Side-chain replacements in a nanobody against signal peptidase I

The target is a DPANN-group signal peptidase I, possibly a single domain: MNKIISGNINNDIKNNPKKNGWFMGHFMNDNSPFKNSDFEIKWGNHKKGIIKPILGLNKTAKTMSILISGKVLIKFTEEKEVILSKQGDYVFWGAGIYHGSEALTDAVTLTIRWPSIPNDQELFKK

The starting nanobody: QVQLQESGGGLVQTGGSLRLSCKASGRTSDIVANAWSRQAPGKQREFVASISASGGYTYYSGSVKGRFTVSRDNAKETVYLQMNDLKPEDSAVYYCAAFTTKNEDAEVGDADYWGRGTQVTVSS

In silico complex, binder last:
Amino acid sequence: MNKIISGNINNDIKNNPKKNGWFMGHFMNDNSPFKNSDFEIKWGNHKKGIIKPILGLNKTAKTMSILISGKVLIKFTEEKEVILSKQGDYVFWGAGIYHGSEALTDAVTLTIRWPSIPNDQELFKK
Amino acid sequence: QVQLQESGGGLVQTGGSLRLSCKASGRTSDIVANAWSRQAPGKQREFVASISASGGYTYYSGSVKGRFTVSRDNAKETVYLQMNDLKPEDSAVYYCAAFTTKNEDAEVGDADYWGRGTQVTVSS
Repeated sequence: MNKIISGNINNDIKNNPKKNGWFMGHFMNDNSPFKNSDFEIKWGNHKKGIIKPILGLNKTAKTMSILISGKVLIKFTEEKEVILSKQGDYVFWGAGIYHGSEALTDAVTLTIRWPSIPNDQELFKK
Repeated sequence: QVQLQESGGGLVQTGGSLRLSCKASGRTSDIVANAWSRQAPGKQREFVASISASGGYTYYSGSVKGRFTVSRDNAKETVYLQMNDLKPEDSAVYYCAAFTTKNEDAEVGDADYWGRGTQVTVSS
């Protein structure tokens, strides 16, 4: 039997705060219909002025970040930045690309990364 | 544990320069990035600049870009903030921060370690 589920993402992430907005992917509980290795999805609620510095990259996964509301700056290097300012604006980046962000207003983003595999992140090391 | 100590703050005239230092000690090999933040009286703490542990990636807030430069000397375990063309609105306590988390979702406010701060005052 196919399972039909509906709900609200903000309620789901509030009830599972350790996932930091990630609500679908390999890291979900084994019984969750949202567990899978094909992709992972994050609902990001950002307060104006929040900055995620450039800390790391994904070794194999590709990423698309989509603006739901507000305005965000996505950073890759000092010379490459993308502003998402209208609902539906997006940026895509491939594996091996360092990235960060700044919320220029209160903002909501939907981020999709694929595939969803454990330990795919590489952080800056000395 | 990581300990951070800022130095180099002081009084400077508008248009002048200062260089802040942030010396790290303890388990510094765990550091993946550093940041500078500042807080003026009655204001929220705001991001200034960040630098990766390798020194290869830097980022600046719009209010300081072009005037401030963040750098590091890993042999000395020290991060620097060169502040040029200073303005009265740059007056604040400047805090150094270190990230040791491997979470790519970390925000500047989530830094694992903070220094005690150094005062910068820019006079007219």

The site spans the target's Ile51–Leu55 loop, its C-terminal Gln121–Lys126 stretch and neighbours including Asn20, Trp22, Lys75 and Arg113. Each chain is numbered sequentially, not by an antibody scheme. All structures and binding changes here are computed predictions, not measurements. Every replacement is made in the best nanobody so far, the incumbent.

Design 1 is Ser52Glu + Thr101Pro + Val108Tyr. Ser52 grazes target Phe124, Val108 grazes target Pro53, and Thr101 has no lasting partner. The modelled interaction gets weaker, and the starting nanobody stays. No reliable pose emerges, so the effects of added charge, rigidity and bulk cannot be separated.

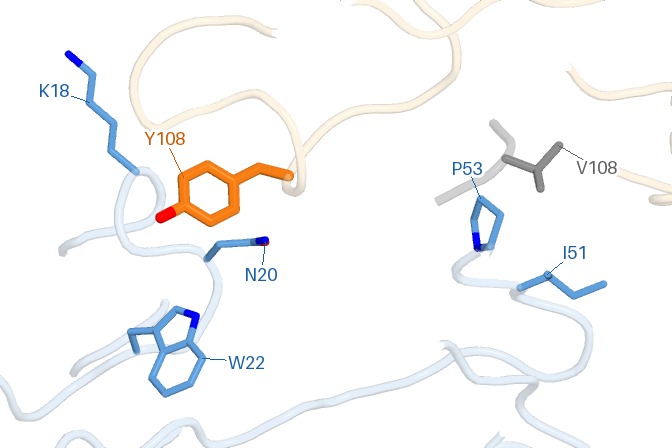
Val108Tyr overlaid on the earlier pose near target Asn20, Ile51 and Pro53, with the old side chain gray, the new one orange and the target blue. The close-ups each come from a single predicted structure, whose polar contacts are dashed; a bond that most other predictions lack is treated as absent in the text.

Design 2, Asp105Gly + Glu107Arg, changes CDR3 residues that hydrogen-bond to target Asn20 and lie against target Lys52, respectively. The modelled interaction weakens and the pair is dropped. The pose is uncertain, but trading acidic groups for a positive charge plausibly suits this lysine-rich surface poorly.

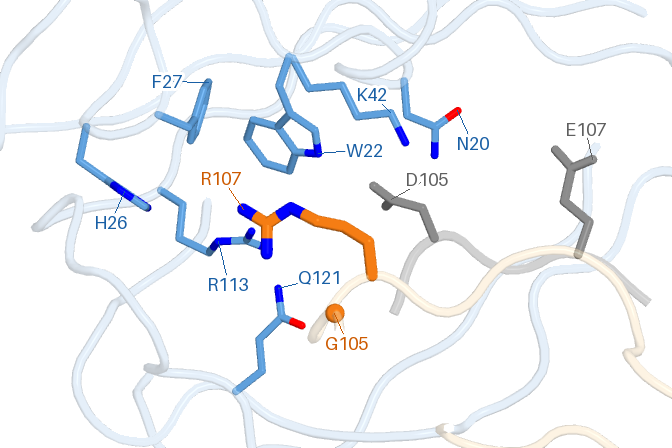
Asp105Gly + Glu107Arg overlaid on the earlier pose near target Asn20, Trp22, Lys42 and Arg113.

Design 3 is Ser54Gln + Glu104Gly, at residues that only brush target Lys125 and Gln121, respectively. The modelled interaction gets stronger, making this the incumbent. In a shifted pose, Gln54 packs against target Phe124 and the Gly104 backbone hydrogen-bonds to target Gln121. Binder Asp105 gains a salt bridge to target Arg113, while Thr28 and Val32 reach target Lys126 and Phe124. Glycine may let CDR3 settle closer, although neither replacement is tested alone.

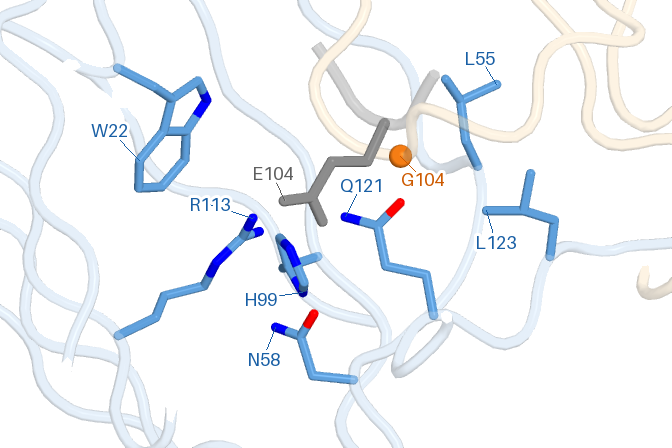
Glu104Gly near target Trp22, Arg113, Gln121 and Leu123.

In design 4, Ser52Leu + Phe99Ile, the serine rests on target Phe124 and the phenylalanine on target Pro53 and Leu55. The modelled interaction becomes much weaker, with no dependable pose, and neither change is kept. Leucine may crowd the serine's space, or isoleucine may fail to substitute for a flat ring.

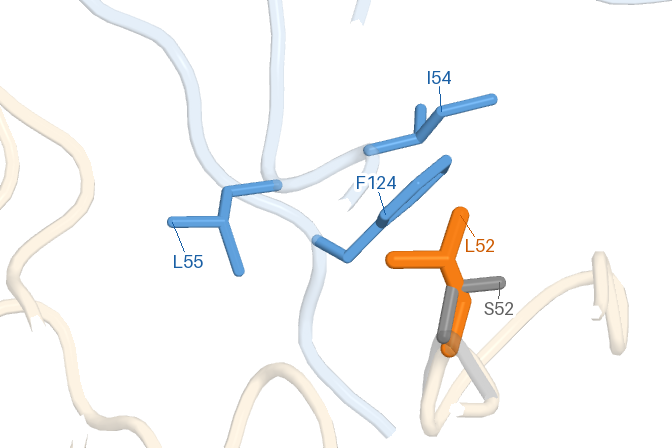
Ser52Leu overlaid on the earlier pose beside target Ile54, Leu55 and Phe124.

Design 5, Ser52Phe + Lys102Tyr, replaces the same serine and a lysine that skims target Gln121 and Leu123. A much weaker modelled interaction leaves the incumbent in place. The nanobody cannot be placed with confidence, so crowding at position 52 is only a possibility.

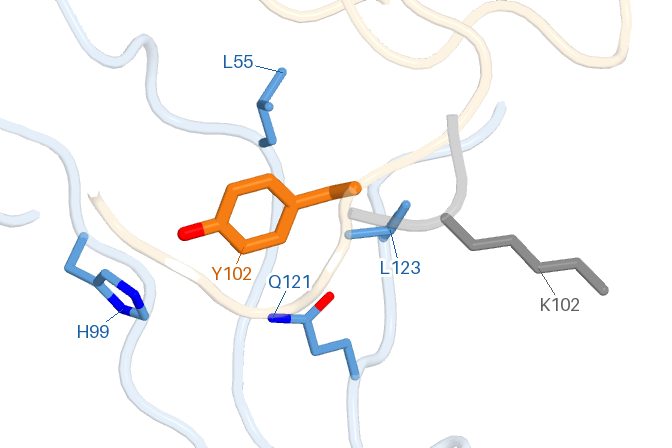
Lys102Tyr overlaid on the earlier pose near target Leu55, Gln121 and Leu123.

Design 6 makes the single CDR1 replacement Val32Leu, where valine packs against target Leu123 and Phe124. The modelled interaction gets weaker, so valine stays. Leucine holds only target Leu123, and binder Thr28 loses its hydrogen bond to target Lys126. The longer side chain seems to fit this particular pose less well.

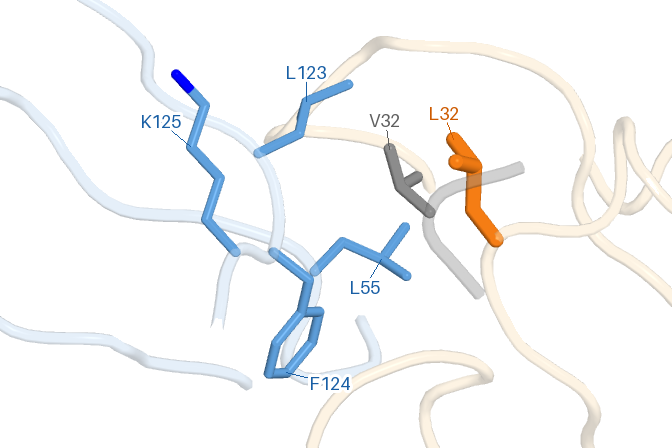
Val32Leu beside target Leu123, Phe124 and Lys125.

Design 7 is Val108Thr. Val108 now packs against target Ile51 and Pro53 and shares a backbone hydrogen bond with Ile51. The modelled interaction weakens sharply, no trustworthy pose remains, and the change is discarded. Threonine nearly matches valine in shape, which suggests that its hydroxyl is unwelcome against this nonpolar patch.

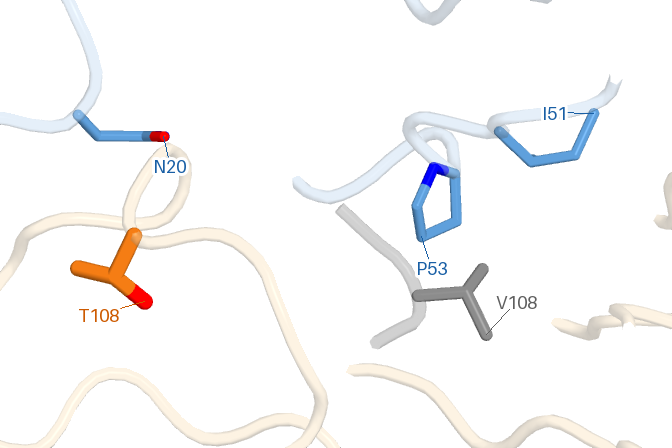
Val108Thr overlaid on the earlier pose near target Asn20, Ile51 and Pro53.

Design 8 is Val32Ala + Tyr59Gln. Val32 contacts target Leu123 and Phe124, while Tyr59 in CDR2 lies on target Ile51, Leu73, Lys75 and Glu102, hydrogen-bonding to the last. The modelled interaction strengthens, and both replacements carry forward. Ala32 makes only light contact, whereas Gln59 keeps target Ile51 and hydrogen-bonds to target Lys75 and the Lys52 backbone. The pose shifts: binder Ala33 meets target Ile54, Ser50 meets target Pro53, and Ser52 leaves target Phe124 to bond with the Lys126 backbone. The smaller side chains may permit this reseating.

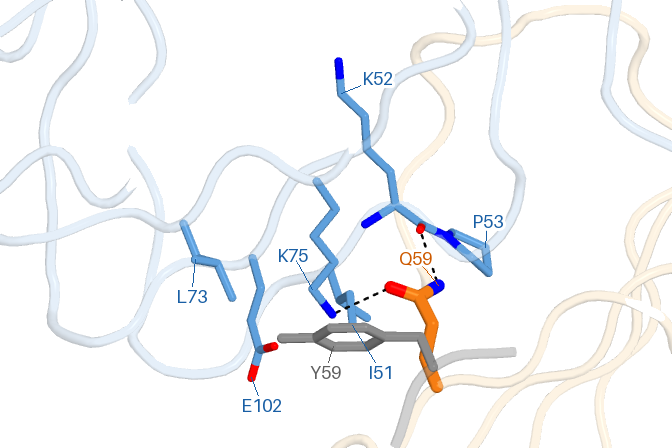
Tyr59Gln among target Ile51, Lys52, Leu73, Lys75 and Glu102.

Design 9, Ala33Phe + Phe99Val, changes two residues that touch target Ile54, with Phe99 also covering target Pro53. The modelled interaction is far weaker and the incumbent stands. Phe33 reaches target Leu55 and Phe124, but Val99 has no stable partner, and binder Gln54 loses its backbone bond to target Lys125. A ring at 33 apparently does not make up for one removed at 99.

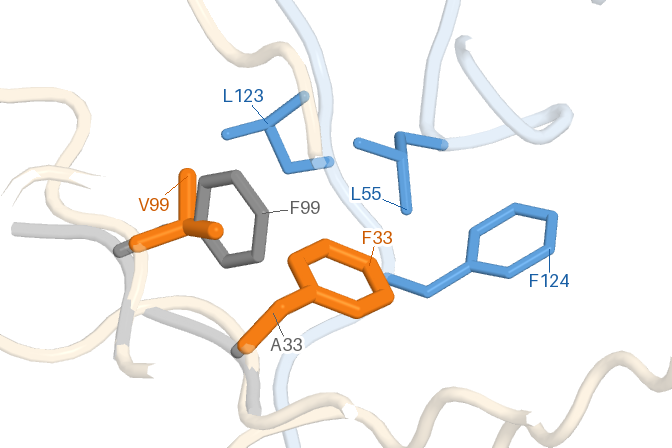
Ala33Phe + Phe99Val near target Leu55, Leu123 and Phe124, with the old binder overlaid on the new pose.

Design 10 is Ala32Leu + Lys102Glu + Gly109Asp. Ala32 grazes target Ile54, Leu123 and Phe124, Lys102 grazes target Gln121 and Leu123, and Gly109 has no regular contact. The modelled interaction gets much stronger, and this becomes the incumbent. Binder Glu102 forms a salt bridge with target Lys125, hydrogen-bonds to the Leu123 backbone and packs on Glu122. Leu32 lies against target Leu123 and Lys125, Asp109 remains unengaged, and binder Val108 loses its backbone bond to target Ile51. The charge reversal is a plausible contributor, though not isolated. Leucine at 32 fared poorly in design 6, so its value probably depends on the pose and its neighbours.

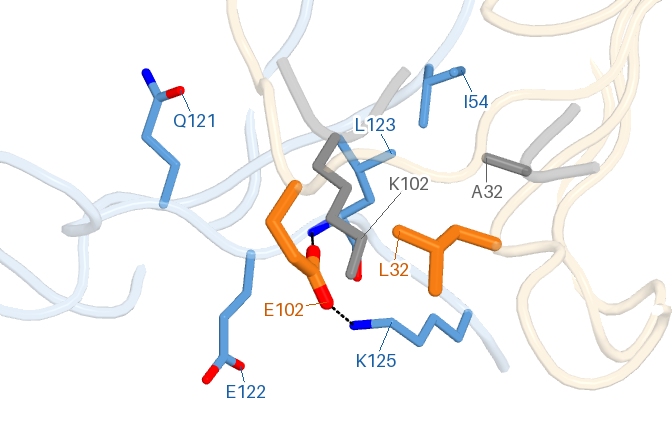
Ala32Leu + Lys102Glu beside target Glu122, Leu123 and Lys125.

Design 11, Phe99Trp, enlarges the ring lying on target Pro53 and Ile54. The modelled interaction gets weaker, so phenylalanine is retained. Tryptophan keeps only target Pro53, which framework residue Phe47 no longer touches. Although binder Val108 regains its backbone bond, the larger ring seems a poorer fit to the loop.

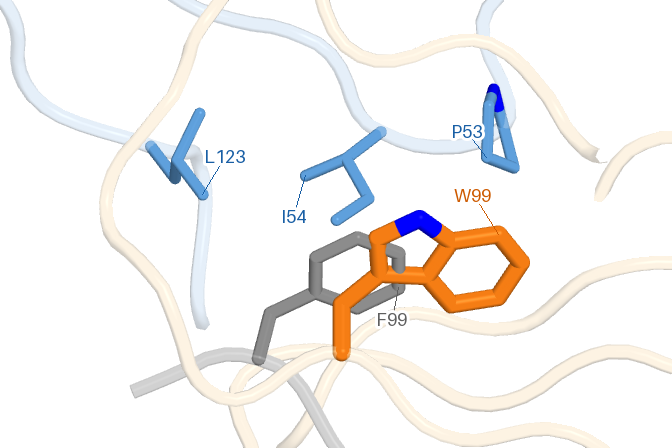
Phe99Trp near target Pro53, Ile54 and Leu123.

Design 12 is Gln59Pro. The glutamine packs on target Ile51 and hydrogen-bonds to target Lys75 and the backbone of Lys52 and Pro53. The result is a stronger modelled interaction and a new incumbent. Pro59 gives up those bonds and packs against target Pro53, while binder Tyr57 gains target Ile54. Compact nonpolar packing and a stiffer backbone may be worth more here than exposed hydrogen bonds, which compete with water.

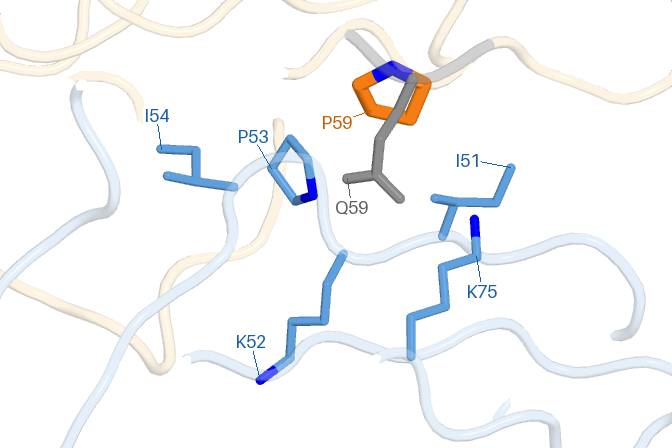
Gln59Pro beside target Ile51, Lys52, Pro53 and Lys75.

In design 13, Ser52Asn + Thr101Ala, the serine packs on target Phe124 and Lys125 and bonds to the Lys126 backbone, while the threonine brushes target Leu123. The modelled interaction weakens, and both are set aside. Asn52 bonds to the backbone of target Phe124 and Lys126, and Ala101 grazes target Ile54, but binder Leu32 and Ala33 lose their packing. Even a modestly larger residue at 52 may disturb CDR1, though position 101 could also be responsible.

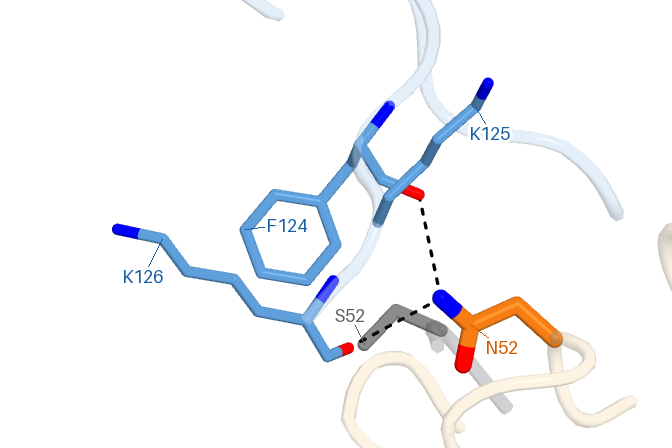
Ser52Asn beside target Phe124, Lys125 and Lys126.

Design 14, Asp105Glu, lengthens a side chain that rests on target Trp22, pairs with Arg113 and hydrogen-bonds to Gln121. The modelled interaction gets weaker, and aspartate stays. Glutamate keeps target Trp22 and Arg113 and adds salt bridges to Lys42 and Lys52, but loses Gln121. The contacts do not readily explain the result; the shorter acid may simply be better positioned.

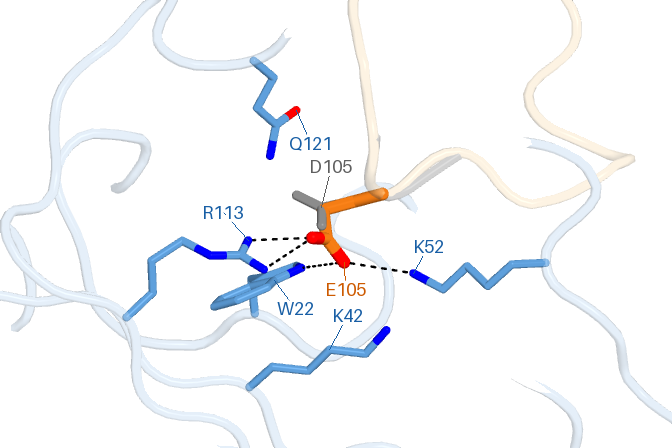
Asp105Glu among target Trp22, Lys42, Lys52, Arg113 and Gln121.

Design 15 is Gln54Ser + Tyr57Phe. Gln54 lies along target Lys125 and Lys126, with a backbone bond to the former, and Tyr57 covers target Ile54, Leu55 and Phe124. The modelled interaction weakens greatly, and the incumbent holds. Ser54 bonds to the backbone of both lysines but packs only on Lys126, while Phe57 keeps the tyrosine's partners and adds target Pro53. These small differences do not account for so large a loss.

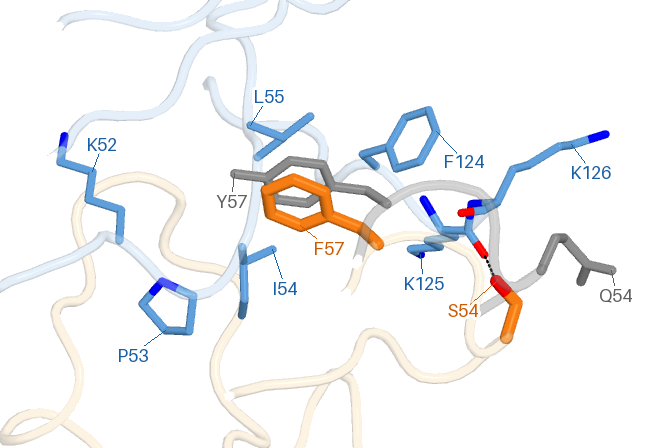
Gln54Ser + Tyr57Phe near target Ile54, Leu55, Phe124, Lys125 and Lys126.

Design 16, Phe99Tyr + Asp105Asn, alters the ring on target Ile54 and the acid engaging target Trp22, Arg113 and Gln121. A far weaker modelled interaction rules it out. Tyr99 packs on target Pro53 and Ile54, but Asn105 only skims the aspartate's partners, and binder Glu102 and Asp110 lose hydrogen bonds. Loss of the charge facing target Arg113 is the likelier cause.

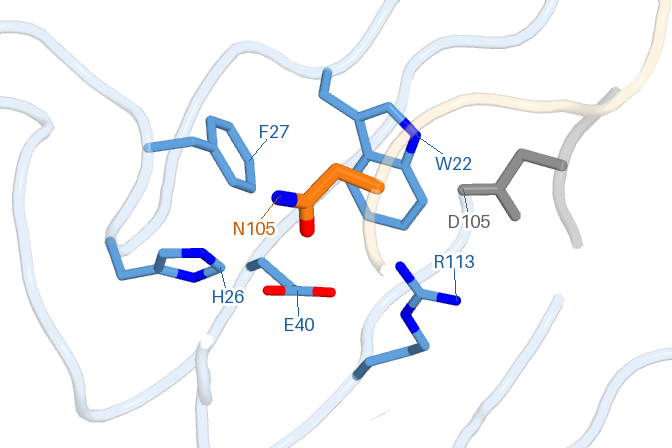
Asp105Asn near target Trp22, Phe27 and Arg113, with the old binder overlaid on the new pose.

Design 17 is Ser50Tyr + Ser52Phe + Tyr57Gly, all in CDR2. Ser50 packs and hydrogen-bonds at target Pro53, Ser52 sits against target Phe124–Lys126, and Tyr57 covers target Ile54, Leu55 and Phe124. The modelled interaction gets much weaker, and nothing carries forward. No credible pose is found, perhaps because rings crowd the serine positions while glycine removes a broad packing surface.

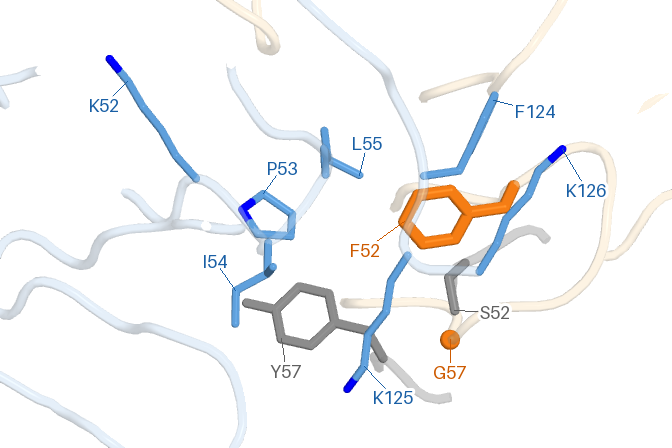
Ser52Phe + Tyr57Gly near target Ile54, Leu55 and Phe124–Lys126.

Design 18 is Glu102Leu + Glu107Asp. Binder Glu102 engages target Glu122, Leu123 and Lys125, and Glu107 lies against target Asn20. The modelled interaction is much weaker, and the incumbent remains. Leu102 packs on target Gln121 and Leu123 but cannot form the salt bridge, and Asp107 only grazes target Pro53. Binder Asp105 trades target Arg113 and Gln121 for Lys42 and Lys52, suggesting that the CDR3 polar network has slipped.

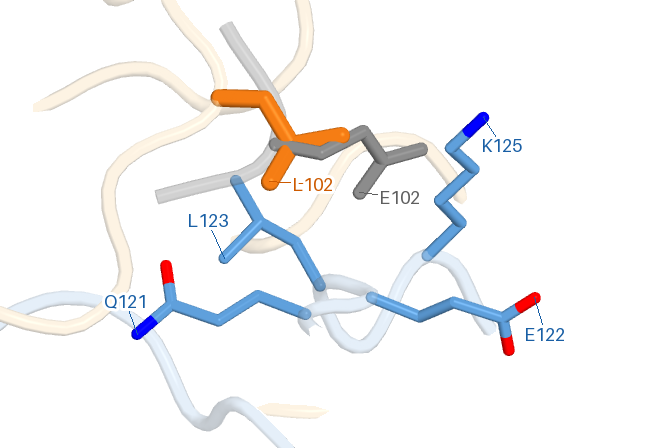
Glu102Leu beside target Gln121, Glu122, Leu123 and Lys125.

The best overall is design 12, which differs from the start by Val32Leu + Ser54Gln + Tyr59Pro + Lys102Glu + Glu104Gly + Gly109Asp. Its modelled interaction is far stronger than the starting one, and its interface is predicted with confidence.

Its sequence: QVQLQESGGGLVQTGGSLRLSCKASGRTSDILANAWSRQAPGKQREFVASISAQGGYTPYSGSVKGRFTVSRDNAKETVYLQMNDLKPEDSAVYYCAAFTTENGDAEVDDADYWGRGTQVTVSS

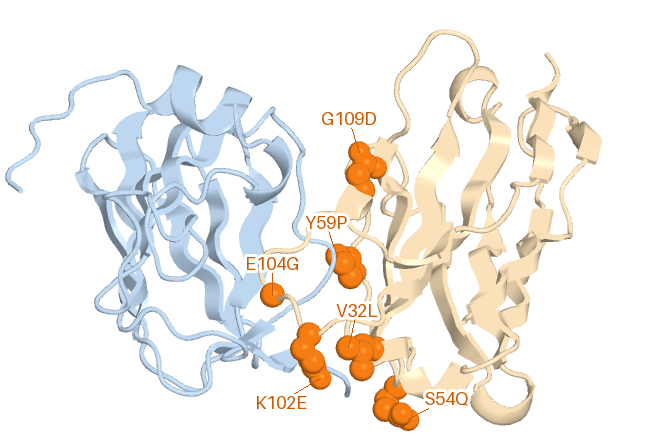
The final complex, with the target pale blue, the binder pale orange and side chains that differ from the start as orange spheres.

The predictions favor a binder that covers the target's Ile51–Leu55 loop with nonpolar side chains: Phe47, Tyr57, Pro59, Phe99 and the small Ala33, with Ser50 bonding to the loop's backbone. Along the target's C-terminal stretch they favor backbone hydrogen bonds from binder residues 53, 54 and 56, a small serine at 52 and, in the final pose, leucine at 32. In CDR3 they favor glutamate at 102 facing target Lys125, glycine at 104 beside target Gln121, and the short acid Asp105 facing target Arg113.

The predictions disfavor a polar residue at binder position 108, tryptophan at 99 and a longer acid at 105, each tested alone. From combined replacements, and so less certainly, they also argue against enlarging Ser52, removing the ring at 99 and neutralizing 102 or 105. Additional hydrogen bonds or salt bridges do not by themselves ensure a stronger modelled interaction.